# Antibody design review: selenocysteine-specific elongation factor

The target is a selenocysteine-specific elongation factor from a bioreactor metagenome, possibly a single domain of it.

Target sequence: MKEEIIKEFKNLKFSPPKYTDMVAKQKDKAGFKMVYDSLIDQSIIIRLNEECTLLNEDYNSGKELIKKYIIENGSIAAGSARELLNTNRKYAVAILEHLDSIKFTKRIENDRVLF

Starting antibody, heavy chain then light chain, each numbered sequentially: VH: EVQLVESGGGLIQPGGSLRLSCAASGLLLKKLSMSWVRQAPGKGLEWVSVISPVGDTYYADSVKGRFTISRDNSKNTLYLQMNSLRAEDTAVYYCARKRDGLSSWGQGTLVTVSS VL: DIQMTQSPSSLSASVGDRVTITCQASQDVDDDLNWYQQKPGKAPKLLIYDADNLETGVPSRFSGSGSGTDFTFTISSLQPEDIATYYCQQGFYILWTFGQGTRLEIK

In silico complex, binder last:
Amino acid sequence: MKEEIIKEFKNLKFSPPKYTDMVAKQKDKAGFKMVYDSLIDQSIIIRLNEECTLLNEDYNSGKELIKKYIIENGSIAAGSARELLNTNRKYAVAILEHLDSIKFTKRIENDRVLF
Amino acid sequence: EVQLVESGGGLIQPGGSLRLSCAASGLLLKKLSMSWVRQAPGKGLEWVSVISPVGDTYYADSVKGRFTISRDNSKNTLYLQMNSLRAEDTAVYYCARKRDGLSSWGQGTLVTVSS
Amino acid sequence: DIQMTQSPSSLSASVGDRVTITCQASQDVDDDLNWYQQKPGKAPKLLIYDADNLETGVPSRFSGSGSGTDFTFTISSLQPEDIATYYCQQGFYILWTFGQGTRLEIK
């Protein structure tokens, strides 16, 4: 179970399934939740909000890609982050909001700049 | 003005190979997430492949292992290398920008796989 | 893979009619559902992205709604130039998939 969860996150990078979708597929929902929480505690995966979680290494790669984009272009909009990371809207916004919360980026209207 | 122009389609025998090109103007492909989408005659749309700005690639199961998406940033051109072609690969092939949906499309190039 | 099922597969309506097309996803795709118009012999054109956002330059008679698994596309007053096949497409999962299409004709 643990190795299968990690493999799924590795394959999907910036577009993992939502937590509720992953739980809904499980026969042993309690066992899945325990393993999932363990992976968060070990910092193997990072929870951005209730629904969005990804590999910590992919989060850090995305953070660096967004930084490079902002340096080259001045700012980044959510649509540009979605394209840059080849992800969906939910994950692009979740990543940007998390970067805002750690004061890596700052929202100015519809764009982000480096903090 | 974004313009995408596909070329390289034609008639090929089963088992053959073909490389499609998508020349872009008005945008730098190195900054974009780009997809190939195909449409068999009289049928619906089928997503084929995507390449991200950082070079990550994904493929539909129907073409995985046979098709390779790539780009040449110096020529601002996207490619689809198609190997081991089958009759079911017969379609019009479109290139498109992947951002908020498939926002910009080329006019398509026809690939016919027939003995 | 995520299957996208459109209803109806074809329909005929009169100019001025309200047209509704539905799209059902086999799994929750959040609001990441796009709608395309394809006229005969042409490339598809994006009309609506993320369920309810109208693409630039698209007439306001086109609209979309829904989230999760059930989505609706509406033409408020059908025009002759709206003859086309319409496709929904989920963009939430990395392997994007299209609905089978809905062919719209004028009576």

All structures and binding effects described here are computed; they are plausible, but none has been measured.

## Heavy-chain CDR3 and light-chain CDR1

The first mutant combines heavy-chain Asp100 to Phe with light-chain Asp30 to Glu. On the target: a probable improvement, by prediction. Heavy-chain Asp100 forms a salt bridge with the target's Arg82; Phe100 gives that up and lies against Gly79 and Arg82 instead. Light-chain Glu30 keeps the salt bridges that Asp30 makes to the target's Lys18 and Lys90, and adds packing on Lys90, probably because its side chain is longer. Nearby, heavy-chain Arg99 gains a salt bridge to the target's Glu83, while heavy-chain Ser33 loses a backbone hydrogen bond to the same residue. The two mutations arrive together, so neither can claim the gain. Both are carried forward in the new current lead.

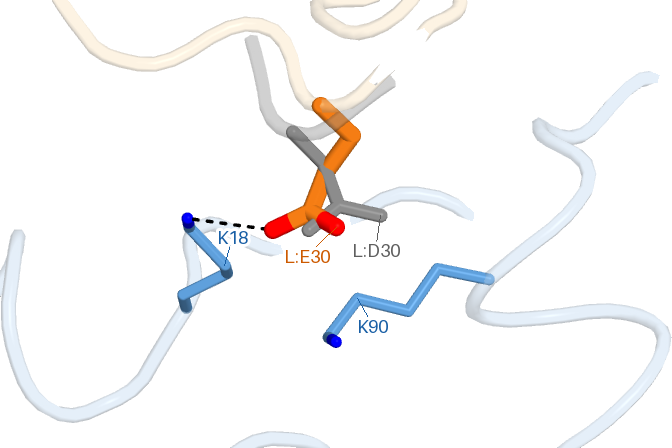
Light-chain Asp30 to Glu beside the target's Lys18 and Lys90, with the old side chain gray, the new one orange and the target's residues blue. Dashes in these pictures mark polar contacts in a single prediction; the text follows the consensus of the predictions, so the two can differ.

## Heavy-chain CDR1 and CDR2 near Glu83 to Asn86

The next mutant pairs heavy-chain Ser33 to Asp with heavy-chain Tyr58 to His. Its predicted effect on binding is strongly unfavorable. In the current lead, Ser33 hydrogen-bonds to the target's Asn86, and Tyr58 lightly grazes Asn11, Leu12, Lys13 and Asn86. The model cannot place either replacement reliably, so there are no new contacts to read. One likely problem is charge: Asp33 would put a negative group close to the target's acidic Glu83. The current lead is unchanged.

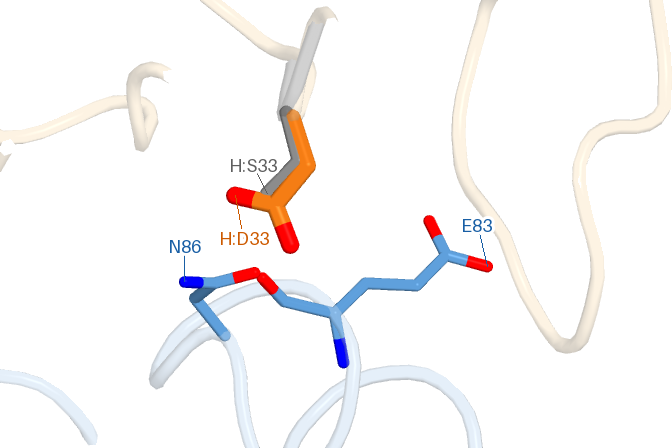
Heavy-chain Ser33 to Asp, laid onto the earlier design's pose, near the target's Glu83 and Asn86.

Heavy-chain Pro53 to Asn is tested alone. Engineered into the current lead, the mutation is predicted to loosen binding to the target markedly. Pro53 packs on the target's Leu84. Asn53 keeps that packing and even adds a side-chain hydrogen bond to the backbone of Leu84, so the contacts do not explain the loss. The proline stays.

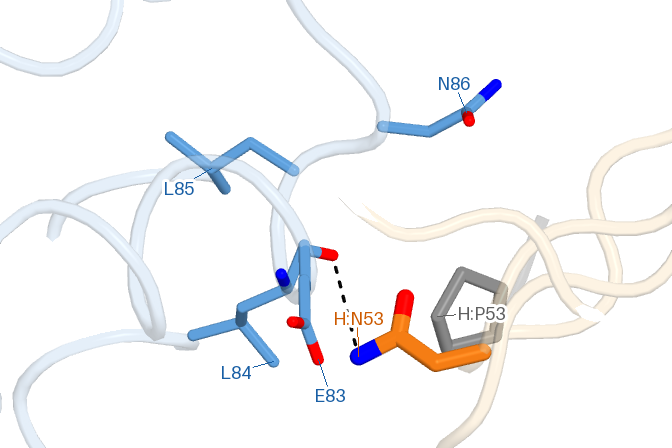
Heavy-chain Pro53 to Asn, with the target's Glu83, Leu84, Leu85 and Asn86.

A triple mutant follows: heavy-chain Ser33 to Val, light-chain Ile94 to Pro and light-chain Trp96 to Leu. If it goes ahead, the current lead is expected to be outperformed as a binder of the target. Val33 trades the serine's hydrogen bond to the target's Asn86 for packing on both Glu83 and Asn86. Ile94 only brushes the target, whereas Pro94 packs on Leu12. Position 96 has no steady target contact before or after. Light-chain Tyr93 shifts as well, dropping a hydrogen bond to the target's Asp21 and settling against Leu12 and Ser15. Some packing is lost elsewhere, from heavy-chain Ser52 on Asn86 and light-chain Phe92 on Lys90. Added nonpolar contact may account for the gain, but the three mutations are not separated. All three join the current lead.

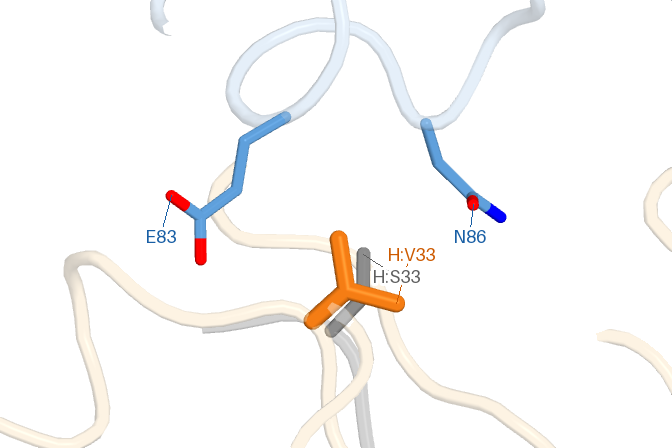
Heavy-chain Ser33 to Val against the target's Glu83 and Asn86.

## Polar and charged contacts across both chains

Next come heavy-chain Tyr58 to Ser, heavy-chain Lys98 to His and light-chain Asp50 to Glu. The variant is thought to leave this binder far less able to bind the target. The current lead has Lys98 hydrogen-bonded to the target's Asn86 and Asp50 in a salt bridge with Arg82, while Tyr58 makes only glancing contact. None of the three new side chains has a reliable modelled position. Glu50 keeps the negative charge of Asp50, so charge alone does not explain the result, and the blame cannot be divided. None of these mutations is kept.

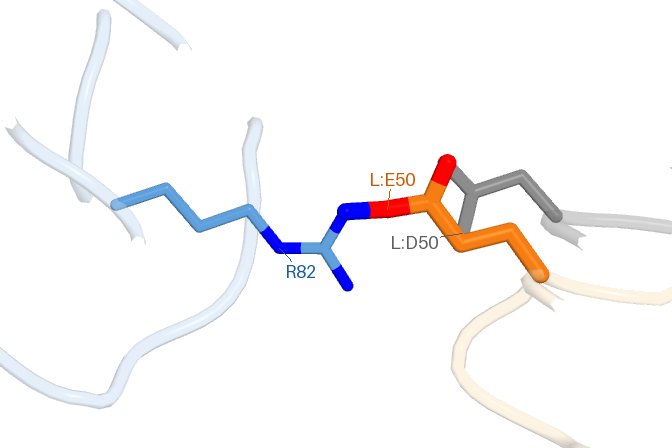
Light-chain Asp50 to Glu near the target's Arg82.

Another triple mutant changes heavy-chain Val54 to Ile, heavy-chain Tyr58 to Ser and heavy-chain Arg99 to Asn. On the target: a probable and severe impairment, by prediction. Ile54 still packs on the target's Leu65, as Val54 does. Ser58 has no steady contact. Arg99 both packs on and salt-bridges the target's Glu83, but Asn99 merely skims Glu83 and Arg82, as might be expected of a shorter, uncharged side chain. Light-chain Tyr93 also leaves Leu12 and Ser15, regaining its hydrogen bond to Asp21. The current lead stands.

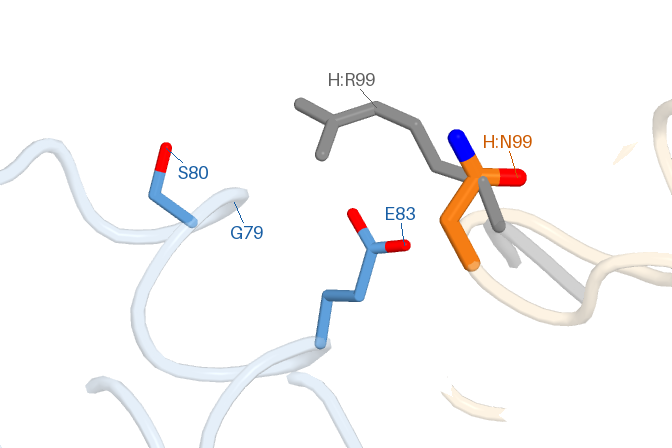
Heavy-chain Arg99 to Asn, with the target's Gly79, Ser80 and Glu83.

## Light-chain CDR3 along Leu12 to Lys18

Light-chain Phe92 to Tyr is a single mutation. Its predicted effect on binding is favorable. Tyr92 repeats the contacts of Phe92: packing on the target's Lys18 and Asn88, and a backbone hydrogen bond to Asn88. The visible change is next door, where light-chain Tyr93 now also packs on Pro17 and its side chain hydrogen-bonds to the backbone of Lys18. That better-seated neighbor may be the source of the gain, since Tyr92 makes no new contact of its own. Tyr92 enters the current lead.

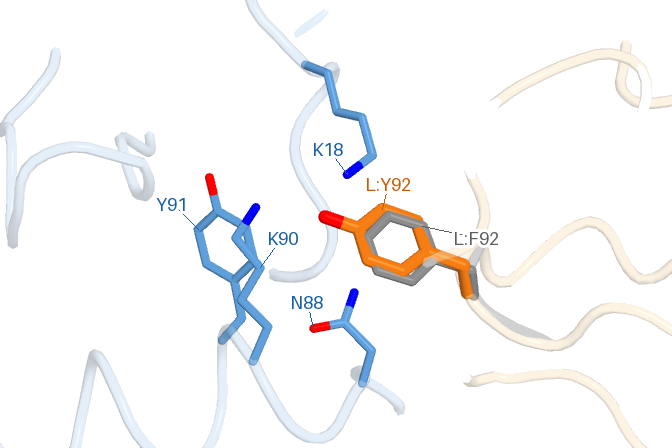
Light-chain Phe92 to Tyr, with the target's Lys18, Asn88, Lys90 and Tyr91.

Light-chain Tyr93 to Trp, also made alone, tests that neighbor. Engineered into the current lead, it is predicted to loosen binding to the target substantially. Trp93 still packs on the target's Leu12 and Ser15, but exchanges Pro17 for Lys18, and its side chain hydrogen-bonds to the backbone of Ser15 and Pro16 instead of Lys18. Heavy-chain Arg99 loses its packing on Glu83. Tryptophan's greater bulk may suit this spot poorly, though it has no shortage of contacts. Tyr93 remains.

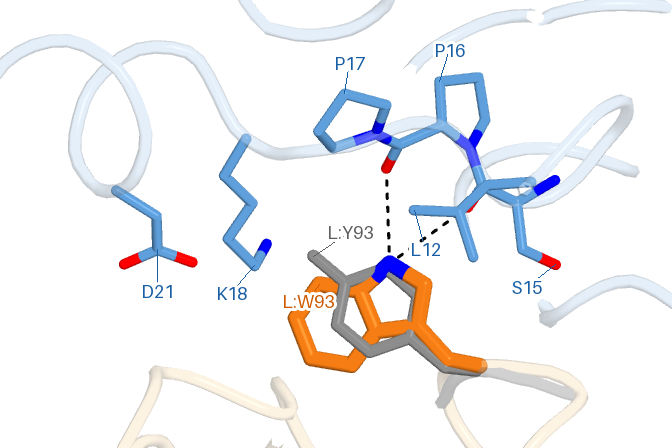
Light-chain Tyr93 to Trp among the target's Leu12, Ser15, Pro16, Pro17, Lys18 and Asp21.

The following mutant returns heavy-chain Val33 to Ser and adds heavy-chain Arg97 to Gly and light-chain Tyr92 to His. If it goes ahead, the current lead is expected to remain by far the better binder of the target. Ser33 recovers its hydrogen bond to the target's Asn86 but loses the valine's packing. Gly97 has no side chain with which to replace the arginine's salt bridge to Glu83. His92 packs on Asn88 alone, without the contact to Lys18 or the backbone hydrogen bond. Heavy-chain Lys98 swings to Glu83, which brings it near the like-charged Arg82, and Arg99 loses its hold on Glu83. The damage is shared among three mutations, and all are dropped.

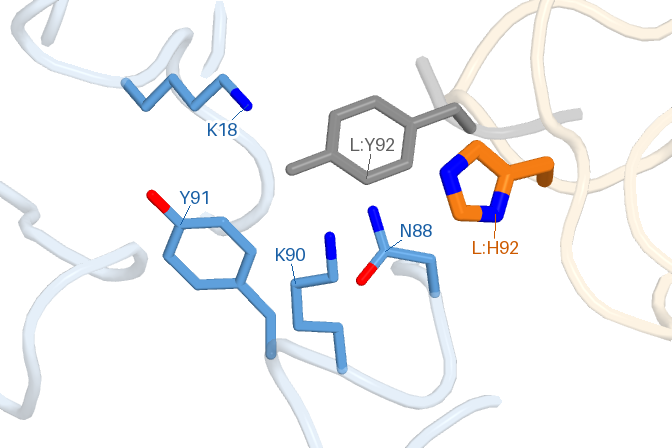
Light-chain Tyr92 to His, with the target's Lys18, Asn88, Lys90 and Tyr91.

Heavy-chain Tyr58 to Asp and light-chain Tyr93 to Lys are then tried together. The variant is thought to leave this binder far less able to bind the target. Neither new side chain can be placed with confidence. What is at stake is mainly Tyr93's packing on the target's Leu12, Ser15 and Pro17 and its hydrogen bond to the backbone of Lys18. Lysine has no aromatic ring to supply that packing, which probably hurts, but Asp58 may contribute too. The current lead is kept.

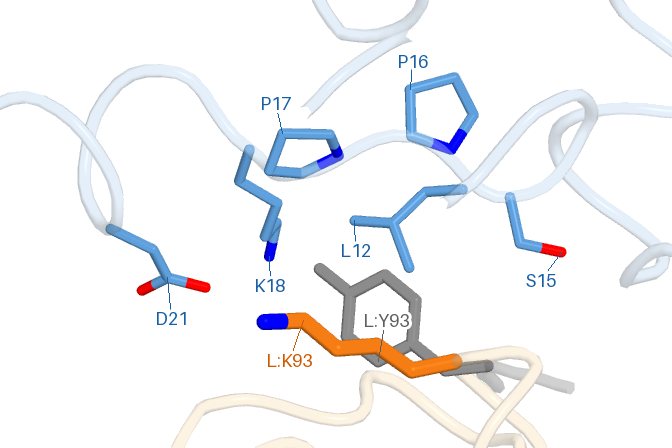
Light-chain Tyr93 to Lys near the target's Leu12, Ser15, Pro16, Pro17, Lys18 and Asp21.

## The second loops and the basic patch

Heavy-chain Val54 to Leu is paired with heavy-chain Tyr58 to Asp. On the target: a probable impairment, predicted to be large. Leu54 still packs on the target's Leu65, and Asp58 finds no steady partner. The recorded losses lie elsewhere: heavy-chain Arg99 no longer packs on Glu83, and light-chain Tyr93 gives up Pro17 and the backbone of Lys18. Why these two mutations would disturb those contacts is unclear. Neither is adopted.

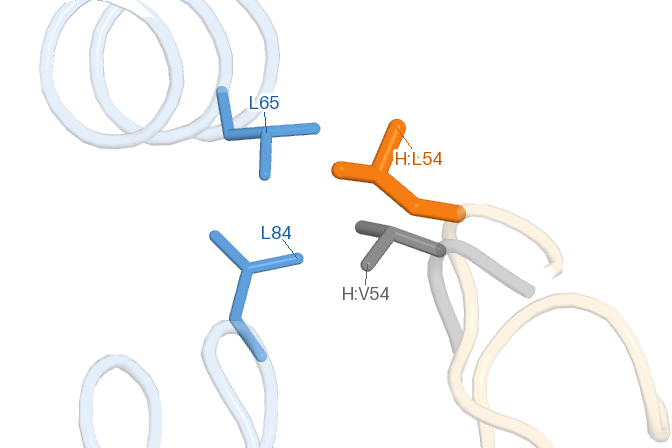
Heavy-chain Val54 to Leu beside the target's Leu65 and Leu84.

Three acidic positions change next: heavy-chain Asp56 to Ala, light-chain Asp31 to Glu and light-chain Asp50 to Glu. The predicted effect on binding is strongly unfavorable. Asp56 packs on and salt-bridges the target's Lys13; uncharged Ala56 does neither. Glu31 loses the salt bridge that Asp31 makes to Arg89, and Glu50 holds Arg82 but lets go of Arg89. Heavy-chain Tyr58 gains packing on Lys13 and Asn86, yet heavy-chain Arg99 loses Glu83 and Pro53 loses Leu84. The aspartates all stay in the current lead.

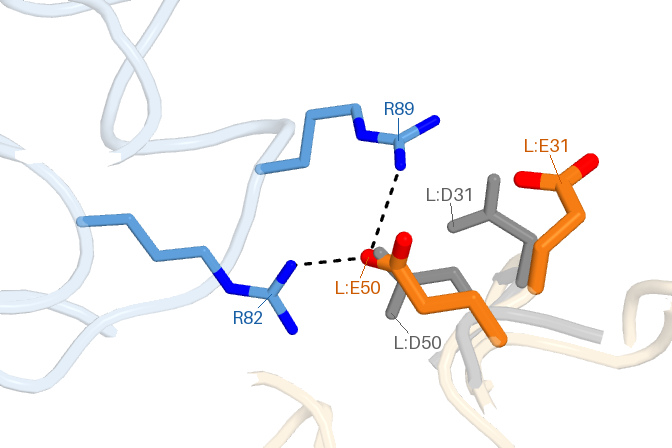
Light-chain Asp50 to Glu and Asp31 to Glu, with the target's Arg82 and Arg89.

Another triple mutant carries heavy-chain Ser52 to Asn, light-chain Gln27 to Asn and light-chain Glu30 to Tyr. Engineered into the current lead, it is predicted to loosen binding to the target severely. Asn52 and Asn27 just graze the target where Ser52 packs on Asn86 and Gln27 on Asp21. Tyr30 packs on Lys90 and hydrogen-bonds to Lys18, but, being uncharged, cannot keep the glutamate's salt bridges to both lysines. Light-chain Asp28 and Tyr92 also lose their packing on Lys18. The mutations are not separated, and none is retained.

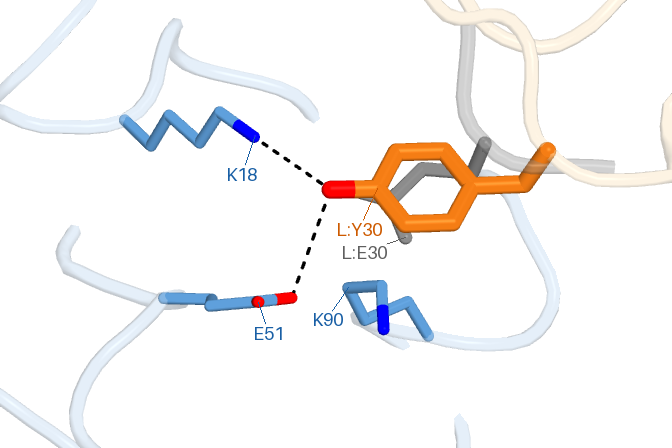
Light-chain Glu30 to Tyr, with the target's Lys18, Glu51 and Lys90.

## Light-chain CDR1 and CDR3 together

Heavy-chain Val33 to Ser, light-chain Glu30 to Asp and light-chain Pro94 to Asn form the next mutant. If it goes ahead, the current lead is expected to be much the better binder of the target. Ser33 again swaps packing for a hydrogen bond to the target's Asn86. Asp30 keeps both lysine salt bridges but packs only on Lys90. Asn94 hydrogen-bonds to Asn86 and abandons Leu12, as its polar side chain might suggest. Light-chain Tyr93 loses Pro17 and the backbone of Lys18. The current lead is untouched.

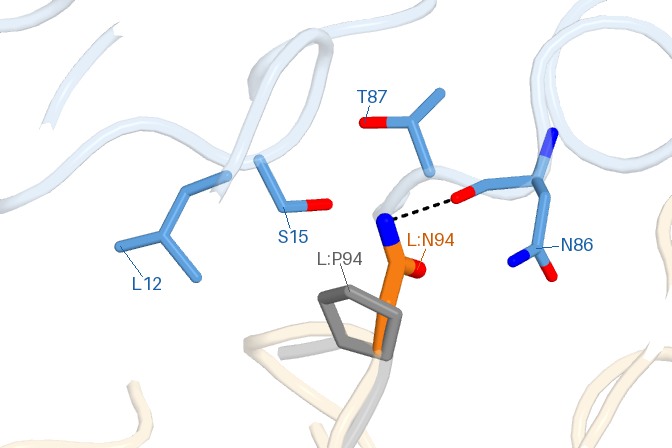
Light-chain Pro94 to Asn, with the target's Leu12, Ser15, Asn86 and Thr87.

Heavy-chain Leu28 to Thr joins light-chain Glu30 to Asp and light-chain Pro94 to Ser. The variant is thought to leave this binder less able to bind the target, a plain loss rather than a drastic one. Position 28 has no steady target contact either way. Asp30 behaves as before. Ser94 hydrogen-bonds to the target's Ser15 through both backbone and side chain, and light-chain Leu95 takes up packing on Leu12. Against that, Tyr93 loses Ser15, Pro17 and the backbone of Lys18, which may outweigh the new polar contacts. The lead keeps its own residues.

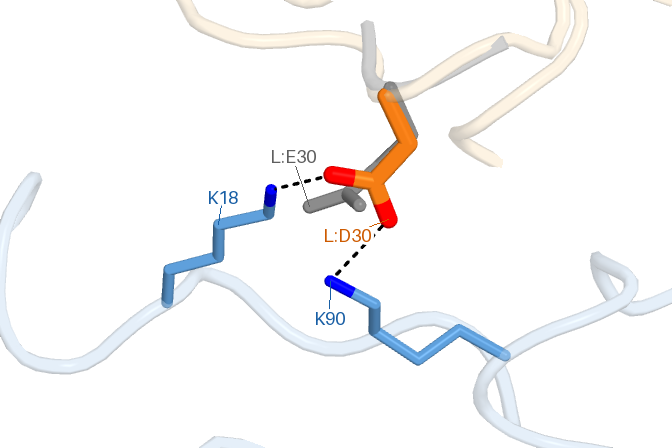
Light-chain Glu30 to Asp beside the target's Lys18 and Lys90.

Heavy-chain Leu29 to Gly, light-chain Glu30 to Asp and light-chain Tyr92 to Gly are combined in one more mutant. On the target: a probable impairment, again predicted to be large. Leu29 has no steady target contact to lose. Asp30 now only grazes Lys90, with no salt bridge. Gly92 retains the backbone hydrogen bond to Asn88, but without a side chain it cannot pack on Lys18 and Asn88. Tyr93 loses Leu12 and the backbone of Lys18. These mutations are set aside.

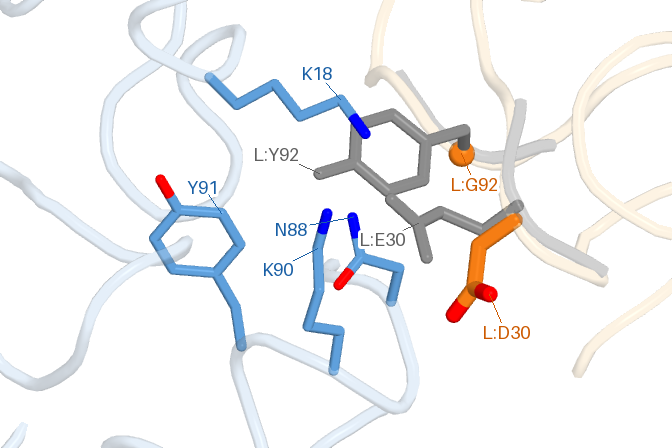
Light-chain Tyr92 to Gly and Glu30 to Asp, with the target's Lys18, Asn88, Lys90 and Tyr91.

## The final design

The overall best is the lead established by light-chain Phe92 to Tyr. It carries heavy-chain Val33 and Phe100 and light-chain Glu30, Tyr92, Pro94 and Leu96, and is predicted to bind far better than the starting antibody.

Final antibody, heavy chain then light chain: VH: EVQLVESGGGLIQPGGSLRLSCAASGLLLKKLVMSWVRQAPGKGLEWVSVISPVGDTYYADSVKGRFTISRDNSKNTLYLQMNSLRAEDTAVYYCARKRFGLSSWGQGTLVTVSS VL: DIQMTQSPSSLSASVGDRVTITCQASQDVEDDLNWYQQKPGKAPKLLIYDADNLETGVPSRFSGSGSGTDFTFTISSLQPEDIATYYCQQGYYPLLTFGQGTRLEIK

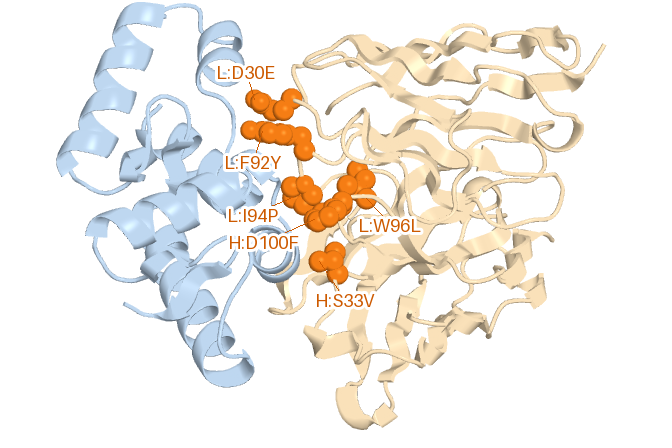
The whole final complex, with the target pale blue, the binder pale orange and the side chains that differ from the start shown as orange spheres.

## What this target wants from a binder

The predictions favor acidic side chains facing the target's basic patch. Light-chain Glu30 serves Lys18 and Lys90, Asp31 serves Arg89, and Asp50 serves Arg82 and Arg89; heavy-chain Asp56 serves Lys13. Length seems to matter as well as charge: Asp is favored at 31 and 50, and Glu at 30, though every test of these positions included other mutations.

Around the target's acidic Glu83, the predictions favor basic residues, heavy-chain Arg97 and Arg99, with Lys98 bonded to Asn86. A small nonpolar Val33 fits between Glu83 and Asn86; Ser appears in weaker combinations, and Asp there is best avoided. Phe100 is compatible with Gly79 and Arg82, but its own contribution is unproven.

The clearest lessons come from single mutations. Keep heavy-chain Pro53 over Asn, light-chain Tyr92 over Phe, and light-chain Tyr93 over Trp. Tyr93 deserves particular care, because its contacts along Leu12 to Lys18 often shift when other positions change. Pro94 supports it by packing on Leu12; polar replacements make hydrogen bonds but appear only in weaker mutants.

Heavy-chain Tyr58 touches the target lightly, yet every mutant that replaces it is predicted to be far worse. Always changed in company, it is a position to leave alone rather than a proven anchor. The same caution covers Val54, whose larger replacements keep their contact with Leu65 but were tested only alongside changes at 58.